Designing a nanobody against a carboxypeptidase regulatory-like domain

How does a binder grip a protein surface that is already comfortable in water? The site here, on a carboxypeptidase regulatory-like domain-containing protein from Chitinibacteraceae, consists mostly of strands, where threonines and serines mix with acidic, basic and a few nonpolar side chains. Covering a polar group costs it its water, and new hydrogen bonds or close packing must repay that cost.

Target sequence: MTRFRKMGTYGALWLALAAPLFAADPAAQPNFVTGGVGDEELASLNAVKPQYNVRLLLTQKDGAYIAGVPVTIVDRKGATVLEAESKGPHLFVQLPDGSYRISATYEGKTLARSVSVKGNAARNVHFAW

Starting nanobody: EVQLVESGGGLVQAGGSLRLSCAASGFSLSGAIATWYRQAPGKEREWVAAILLRGSTYYADSVKGRFTISRDNSKNTVYLQMNSLKPEDTAVYYCNVFVLLVGRPEEDYWGQGTQVTVSS

Computed backbone of the complex, before any changes:
Amino acid sequence: MTRFRKMGTYGALWLALAAPLFAADPAAQPNFVTGGVGDEELASLNAVKPQYNVRLLLTQKDGAYIAGVPVTIVDRKGATVLEAESKGPHLFVQLPDGSYRISATYEGKTLARSVSVKGNAARNVHFAW
Amino acid sequence: EVQLVESGGGLVQAGGSLRLSCAASGFSLSGAIATWYRQAPGKEREWVAAILLRGSTYYADSVKGRFTISRDNSKNTVYLQMNSLKPEDTAVYYCNVFVLLVGRPEEDYWGQGTQVTVSS
């Protein structure tokens, strides 16, 4: 499947929503969505938000929204579960029960948080630079 | 104990190429985000390139198209291939590794750096 997307592209990034097939790519990734640039994308994210139990918000320290942030999630065994680039300040992912380490890298600086996922209880994670 | 050793720096003429290596010991690079930084005299250290656990790569705008970061997990080594070098690429280059483990505090590791000098 899919060769990968490039940074710096101004075109629409349809790829982020279509990745879940059987497929894969380097290992199959969980279902995730990302975006939130503008009212239309934000409304679409809000409509699907209940389907995702891990929800990232990515900002600068002053609250300004950012995009283009590489996100990596590993499980307790150290295996990579997700490796994706944000397309806006939001990235939502559905993860099975377990413990995870979530990282986000902006302009070379990596921040990380560990979370425990149980069922559909939401885990909201805010990274600020 | 985590240890990072950079090598491959040196003096090169503008337009030339160098390949930097960062050899890691004490843990596996397959479990870490690896990043190259550089610092020129009198300037702040700046980010150059990163490679994530599954091999996705990211570059600062100033080096896109000229530099390539890669990793060989069998040698536990990260590389920076630098092509079309310019005098403004002159800097000490540092390897940085951020280890992703559940429950660990945020910490990263740095090498001692390798000098790259690009002459006209």

Numbering runs sequentially along each chain, not by an antibody scheme. All structures and binding outcomes are computed predictions, and none has been measured. Each trial mutates the reference, the best design so far, and mutations are carried forward only if the variant becomes the new reference.

At the start, the binder's CDR2 loop lies against target P70, T72, T80, E83 and E85, while CDR3 spans V74, R76, R101, S103 and the stretch from T110 to S114. Binder framework residues Y37 and W47 meet the target around G108.

Trial 1. What does L101D do in the binder's CDR3? Result: the variant is predicted to bind worse. The leucine only grazes target R101 and S114, and with aspartate the model finds no reliable pose. Such light contacts explain little, but a nearby arginine is evidently no guarantee that an acid will help.

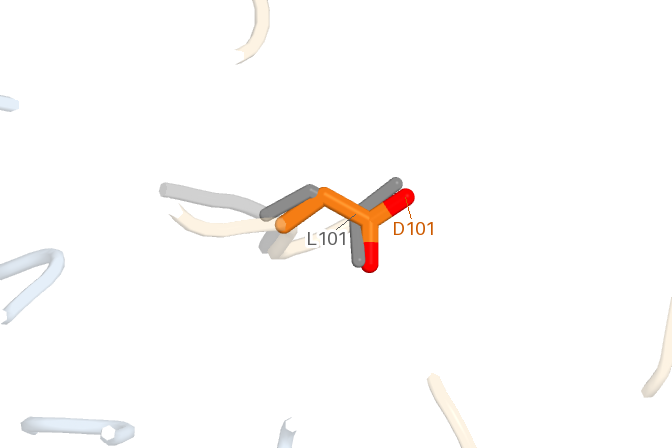
L101D, with no target residue close enough to draw; close-ups show the old side chain in gray, the new one in orange and target residues in blue. These views use one predicted model apiece and draw its polar contacts as dashes; only those that persist from model to model count as bonds in the text.

Trial 2. How does Y58K fare in CDR2? Result: it is far inferior by the score. The tyrosine rests on target P70 and E85, whereas the lysine variant cannot be placed with confidence. Lysine could in principle pair with the glutamate, but it probably cannot replace a flat ring lying against proline.

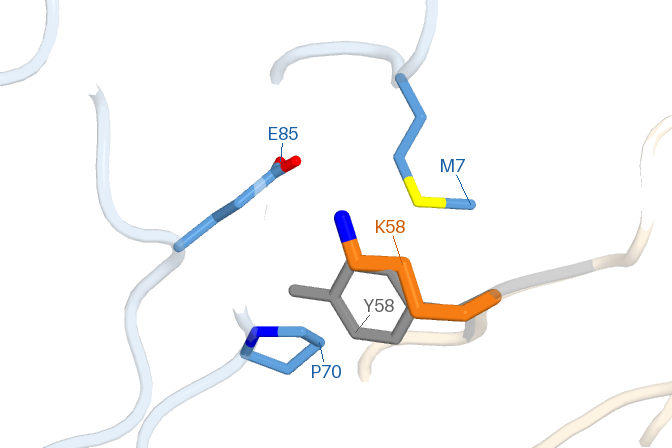
Y58K laid onto the earlier design's pose, with target M7, P70 and E85.

Trial 3. What follows from R54L in CDR2 together with E106L in CDR3? Result: the pair is predicted to bind better and becomes the reference. Binder L54 gives up the arginine's hydrogen bonds to target Q29 and the T80 backbone, but still packs against T80 and E83 and keeps its backbone bond to E83. Binder L106 trades a hydrogen bond to the A112 backbone for packing on target R101, A112 and R113. Nearby, binder L101 gains a backbone bond to target R101, while binder V102 leaves target S99 and Y100, and binder G103 loses its bond to S114. Nonpolar packing may be worth more here than exposed hydrogen bonds, though neither mutation can be credited alone.

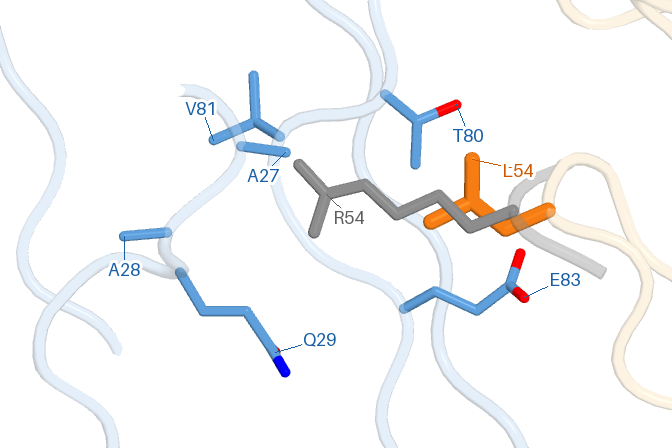
R54L, with target A27, A28, Q29, T80, V81 and E83.

Trial 4. What happens with Y58S in CDR2? Result: by the model, the variant is less likely to bind. Tyrosine covers target P70, but serine makes no lasting contact. Binder L52 picks up packing on P70, apparently too little to make up for the missing ring.

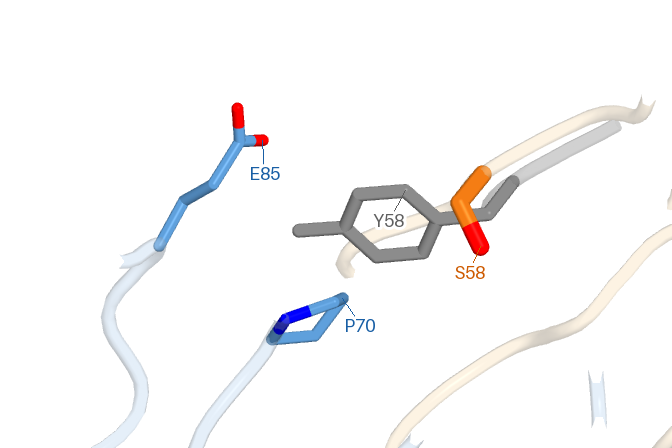
Y58S, with target P70 and E85.

Trial 5. What does G31R do in CDR1? Result: the score is about level, and the reference stays. Glycine has no stable contact, while arginine hydrogen-bonds to the backbone of target K77 and lies against G78. Binder L52 again meets P70. Restraining a long, well-hydrated side chain may cost as much as its contacts return.

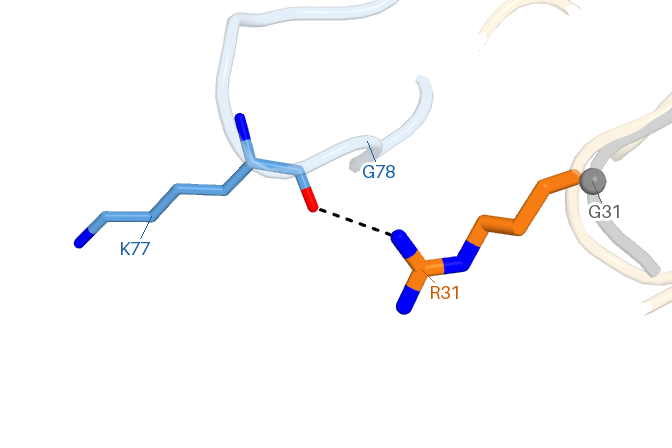
G31R, with target K77 and G78.

Trial 6. How does V102P fare in CDR3? Result: it is far superior by the score and becomes the reference. Valine packs on target R76, and proline reaches both R76 and G78. Proline also restricts the backbone, so it may hold CDR3 in a shape that fits this target loop. Binder L52 gains P70 too, but did so in trials 4 and 5 without an overall benefit.

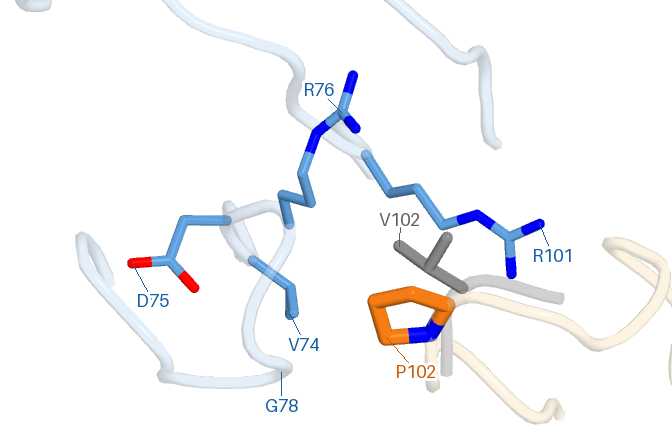
V102P, with target V74, D75, R76, G78 and R101.

Trial 7. What is the effect of F98D in CDR3? Result: predicted binding is far worse. The phenylalanine lies across target T110 and A112, and with aspartate no dependable pose emerges. The methyl groups of threonine and alanine suit an aromatic ring, but offer little to a charge removed from water.

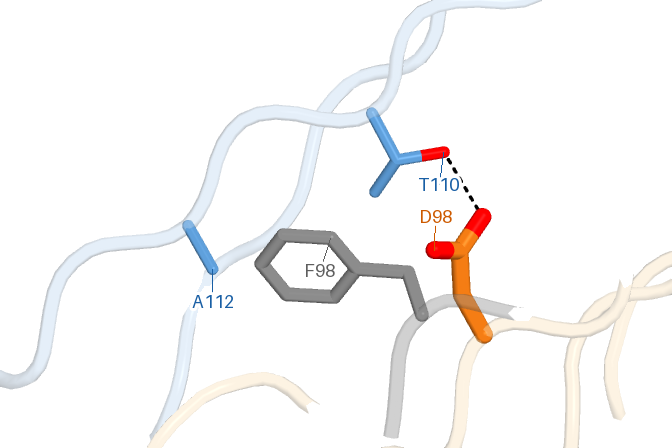
F98D, with target T110 and A112.

Trial 8. What about R104Y, also in CDR3? Result: the model finds it more likely to bind, and it becomes the reference. Both residues make the same backbone hydrogen bond to target R101, so the contacts do not explain the gain. Removing a positive charge near that arginine is one possible reason.

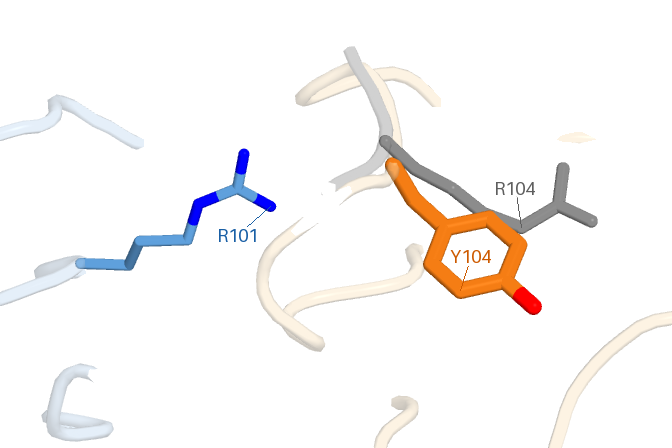
R104Y, with target R101.

Trial 9. How does F98E compare with the reference? Result: it is far inferior by the score. In place of the ring's packing on target T110 and A112, there is again no trustworthy pose. Glutamate reaches farther than aspartate, which suggests that extra length cannot make an acid suit this patch.

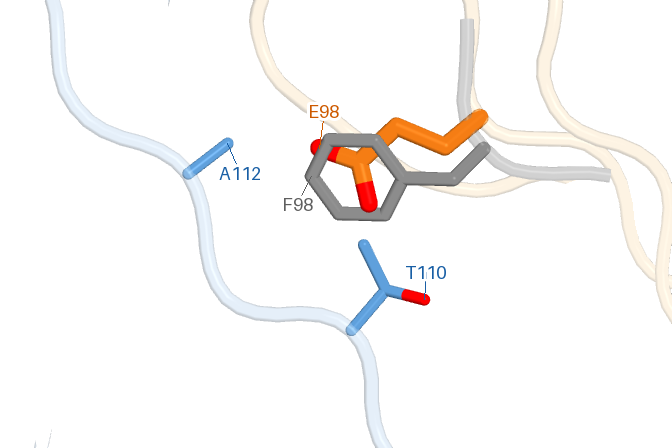
F98E, with target T110 and A112.

Trial 10. What does F98T do at the same position? Result: it is predicted to bind worse. Threonine keeps target T110 but loses A112, and binder S56 loses its backbone bond to target E83. A small neutral residue seems less disruptive than an acid, yet covers less than the ring.

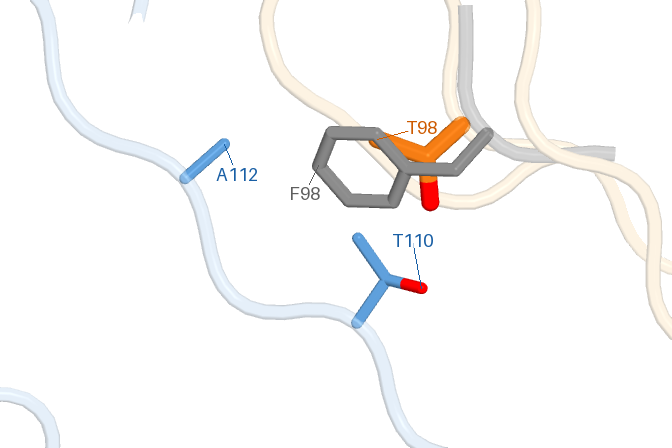
F98T, with target T110 and A112.

Trial 11. How does L100F fare in CDR3? Result: by the model, it is far less likely to bind. Leucine nestles among target T72, V74 and S103, while the phenylalanine variant yields no convincing pose. Both are hydrophobic, so the likely problem is fitting a larger, rigid ring into that space.

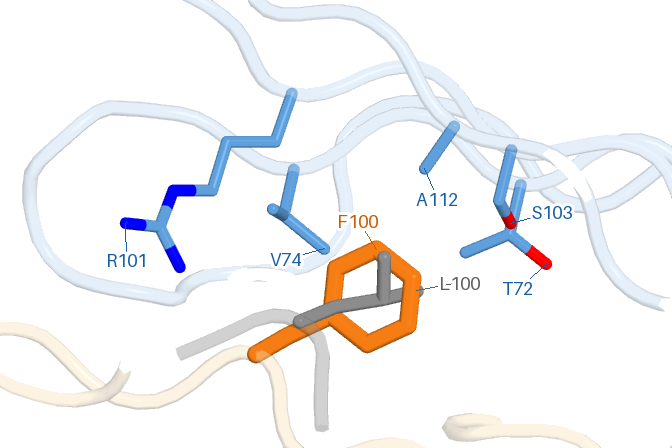
L100F, with target T72, V74, R101, S103 and A112.

Trial 12. What comes of F98S? Result: the variant is inferior by the score. Like threonine, serine holds target T110 and lets go of A112. Taken together, the substitutions here suggest that bridging both residues matters and that negative charge adds a further penalty.

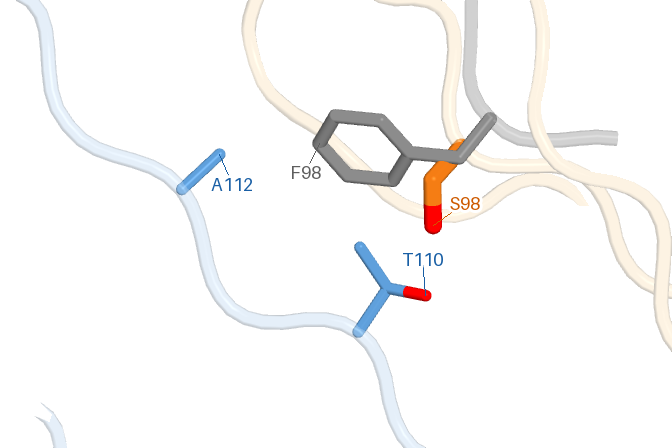
F98S, with target T110 and A112.

Trial 13. What does G103Y do in CDR3? Result: predicted binding is essentially unchanged, and the reference stays. Glycine and tyrosine alike only brush target R101. The ring presumably finds room without finding a surface to cover.

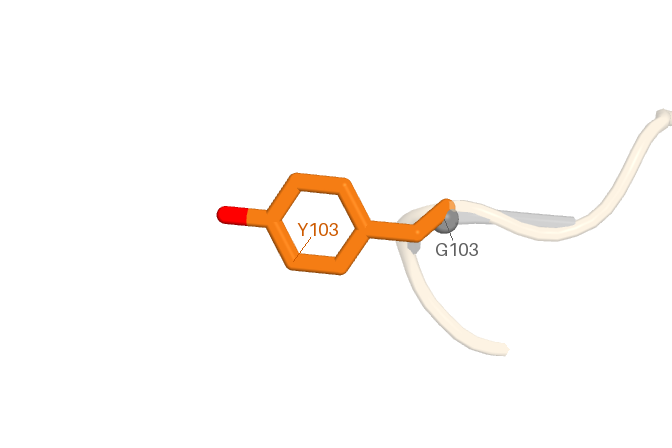
G103Y, with no target residue close enough to draw.

Trial 14. What follows from L53F in CDR2 together with L101Q in CDR3? Result: the pair is predicted to bind far worse. Binder F53 adds target V74 to the leucine's packing on T72, but it and binder S56 both lose backbone bonds to target E83. Binder Q101 keeps the backbone bond to target R101, and binder L100 gains one. The ring may push CDR2 away from E83, although the two mutations cannot be separated.

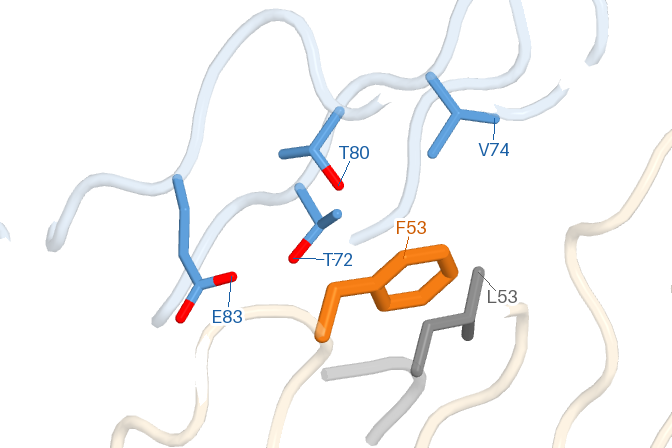
L53F, with target T72, V74, T80 and E83.

Trial 15. How does L53H fare on its own? Result: it is far inferior by the score. Histidine still packs on target T72 and adds a hydrogen bond to T80, while binder Y37 gains one to the K109 backbone. As with phenylalanine, however, position 53 loses its backbone bond to target E83. Leucine's shape may be what lets that bond form.

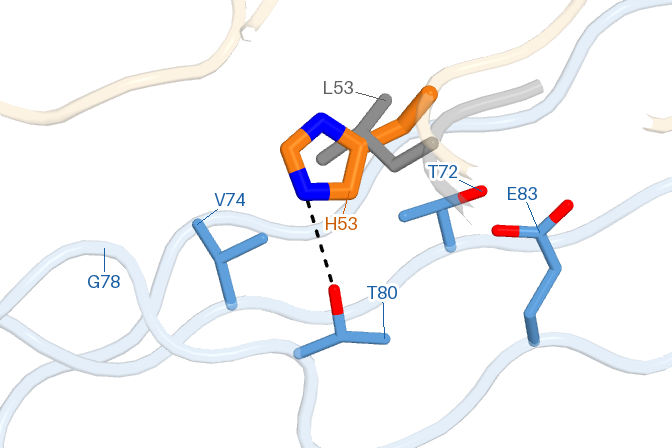
L53H, with target T72, V74, G78, T80 and E83.

Trial 16. What is the effect of L106A in CDR3? Result: the model finds it far less likely to bind. Leucine spans target R101, A112 and R113, whereas alanine reaches only R101. New packing of binder L100 on target R101 does not compensate. Arginine has a nonpolar stem beneath its charged tip, and covering these stems along with A112 appears to need the longer side chain.

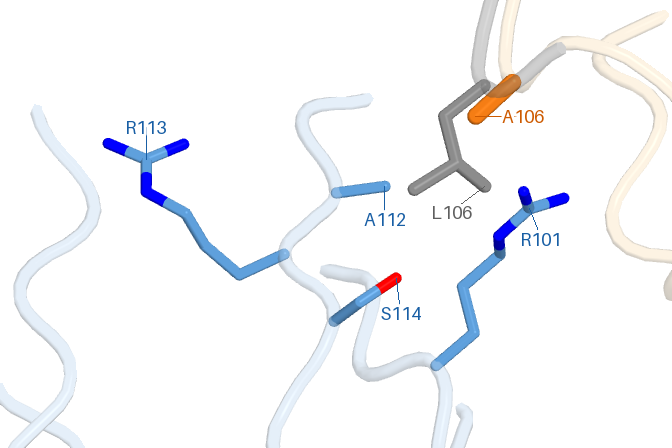
L106A, with target R101, A112, R113 and S114.

Trial 17. What does Y58D do in CDR2? Result: it is predicted to bind far worse. Aspartate hardly reaches target P70, where tyrosine packs. The pose shifts, and binder S56 loses both its backbone and side-chain bonds to target E83. Repulsion from E85 may contribute, but lysine and serine also lose ground here, so the missing ring is the likelier common cause.

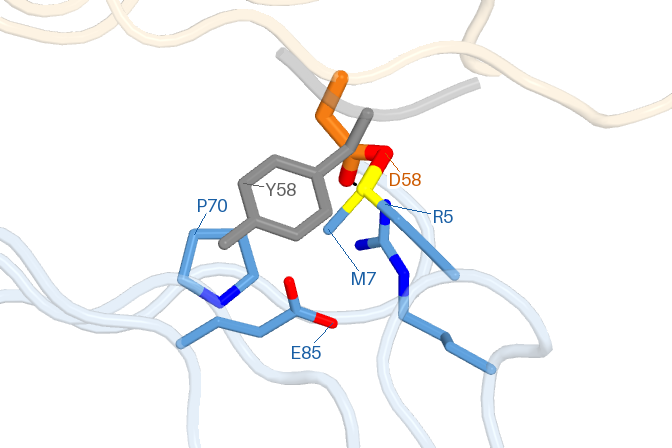
Y58D, with target R5, M7, P70 and E85.

Trial 18. How does T35I fare in CDR1? Result: it is about equal by the score, and the reference stays. Threonine skims target G108, and isoleucine packs against it. This small added contact may simply be too modest to matter.

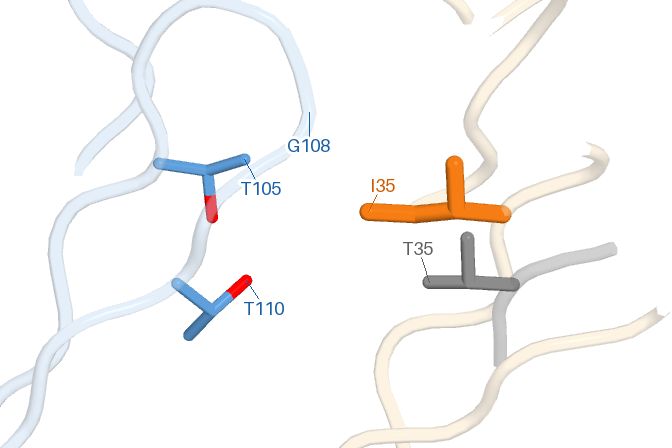
T35I, with target T105, G108 and T110.

The best design overall is the reference from trial 8, carrying R54L, E106L, V102P and R104Y. It is far superior to the start by the score, and its interface is modelled with confidence.

Final nanobody: EVQLVESGGGLVQAGGSLRLSCAASGFSLSGAIATWYRQAPGKEREWVAAILLLGSTYYADSVKGRFTISRDNSKNTVYLQMNSLKPEDTAVYYCNVFVLLPGYPLEDYWGQGTQVTVSS

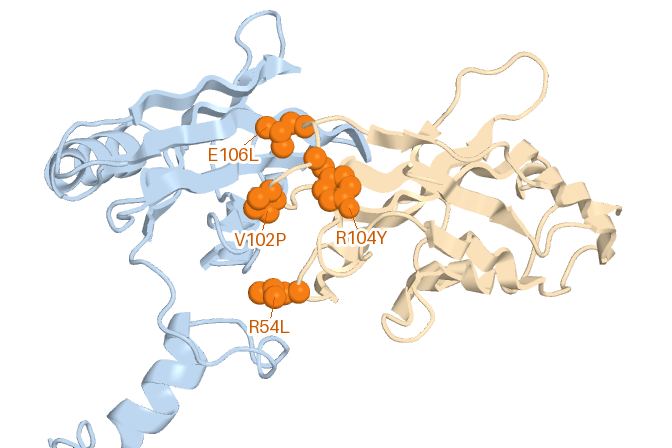
The final complex, with the target in pale blue, the binder in pale orange and side chains that differ from the start as orange spheres.

What, then, does this target want? The predictions favor fitted, largely nonpolar side chains on the strands. Binder F98 bridges target T110 and A112, and binder Y58 covers P70, both with aromatic rings. Leucine suits binder position 53 on T72, position 100 among T72, V74 and S103, and position 106 across target R101, A112 and R113. Proline at binder 102 fits the R76 to G78 loop. Tyrosine is preferred to arginine at 104, while leucine at 54 is supported only as part of a pair.

Hydrogen bonds surround this packing: from the binder's CDR2 to target E83, from its CDR3 backbone to target R101, and from its framework Y37 to G108, where binder W47 also packs. The predictions argue against acids at binder 58, 98 and 101, lysine at 58, small residues at 58, 98 and 106, and rings at 53 and 100. The larger side chains tried at 31, 35 and 103 bring no clear predicted benefit.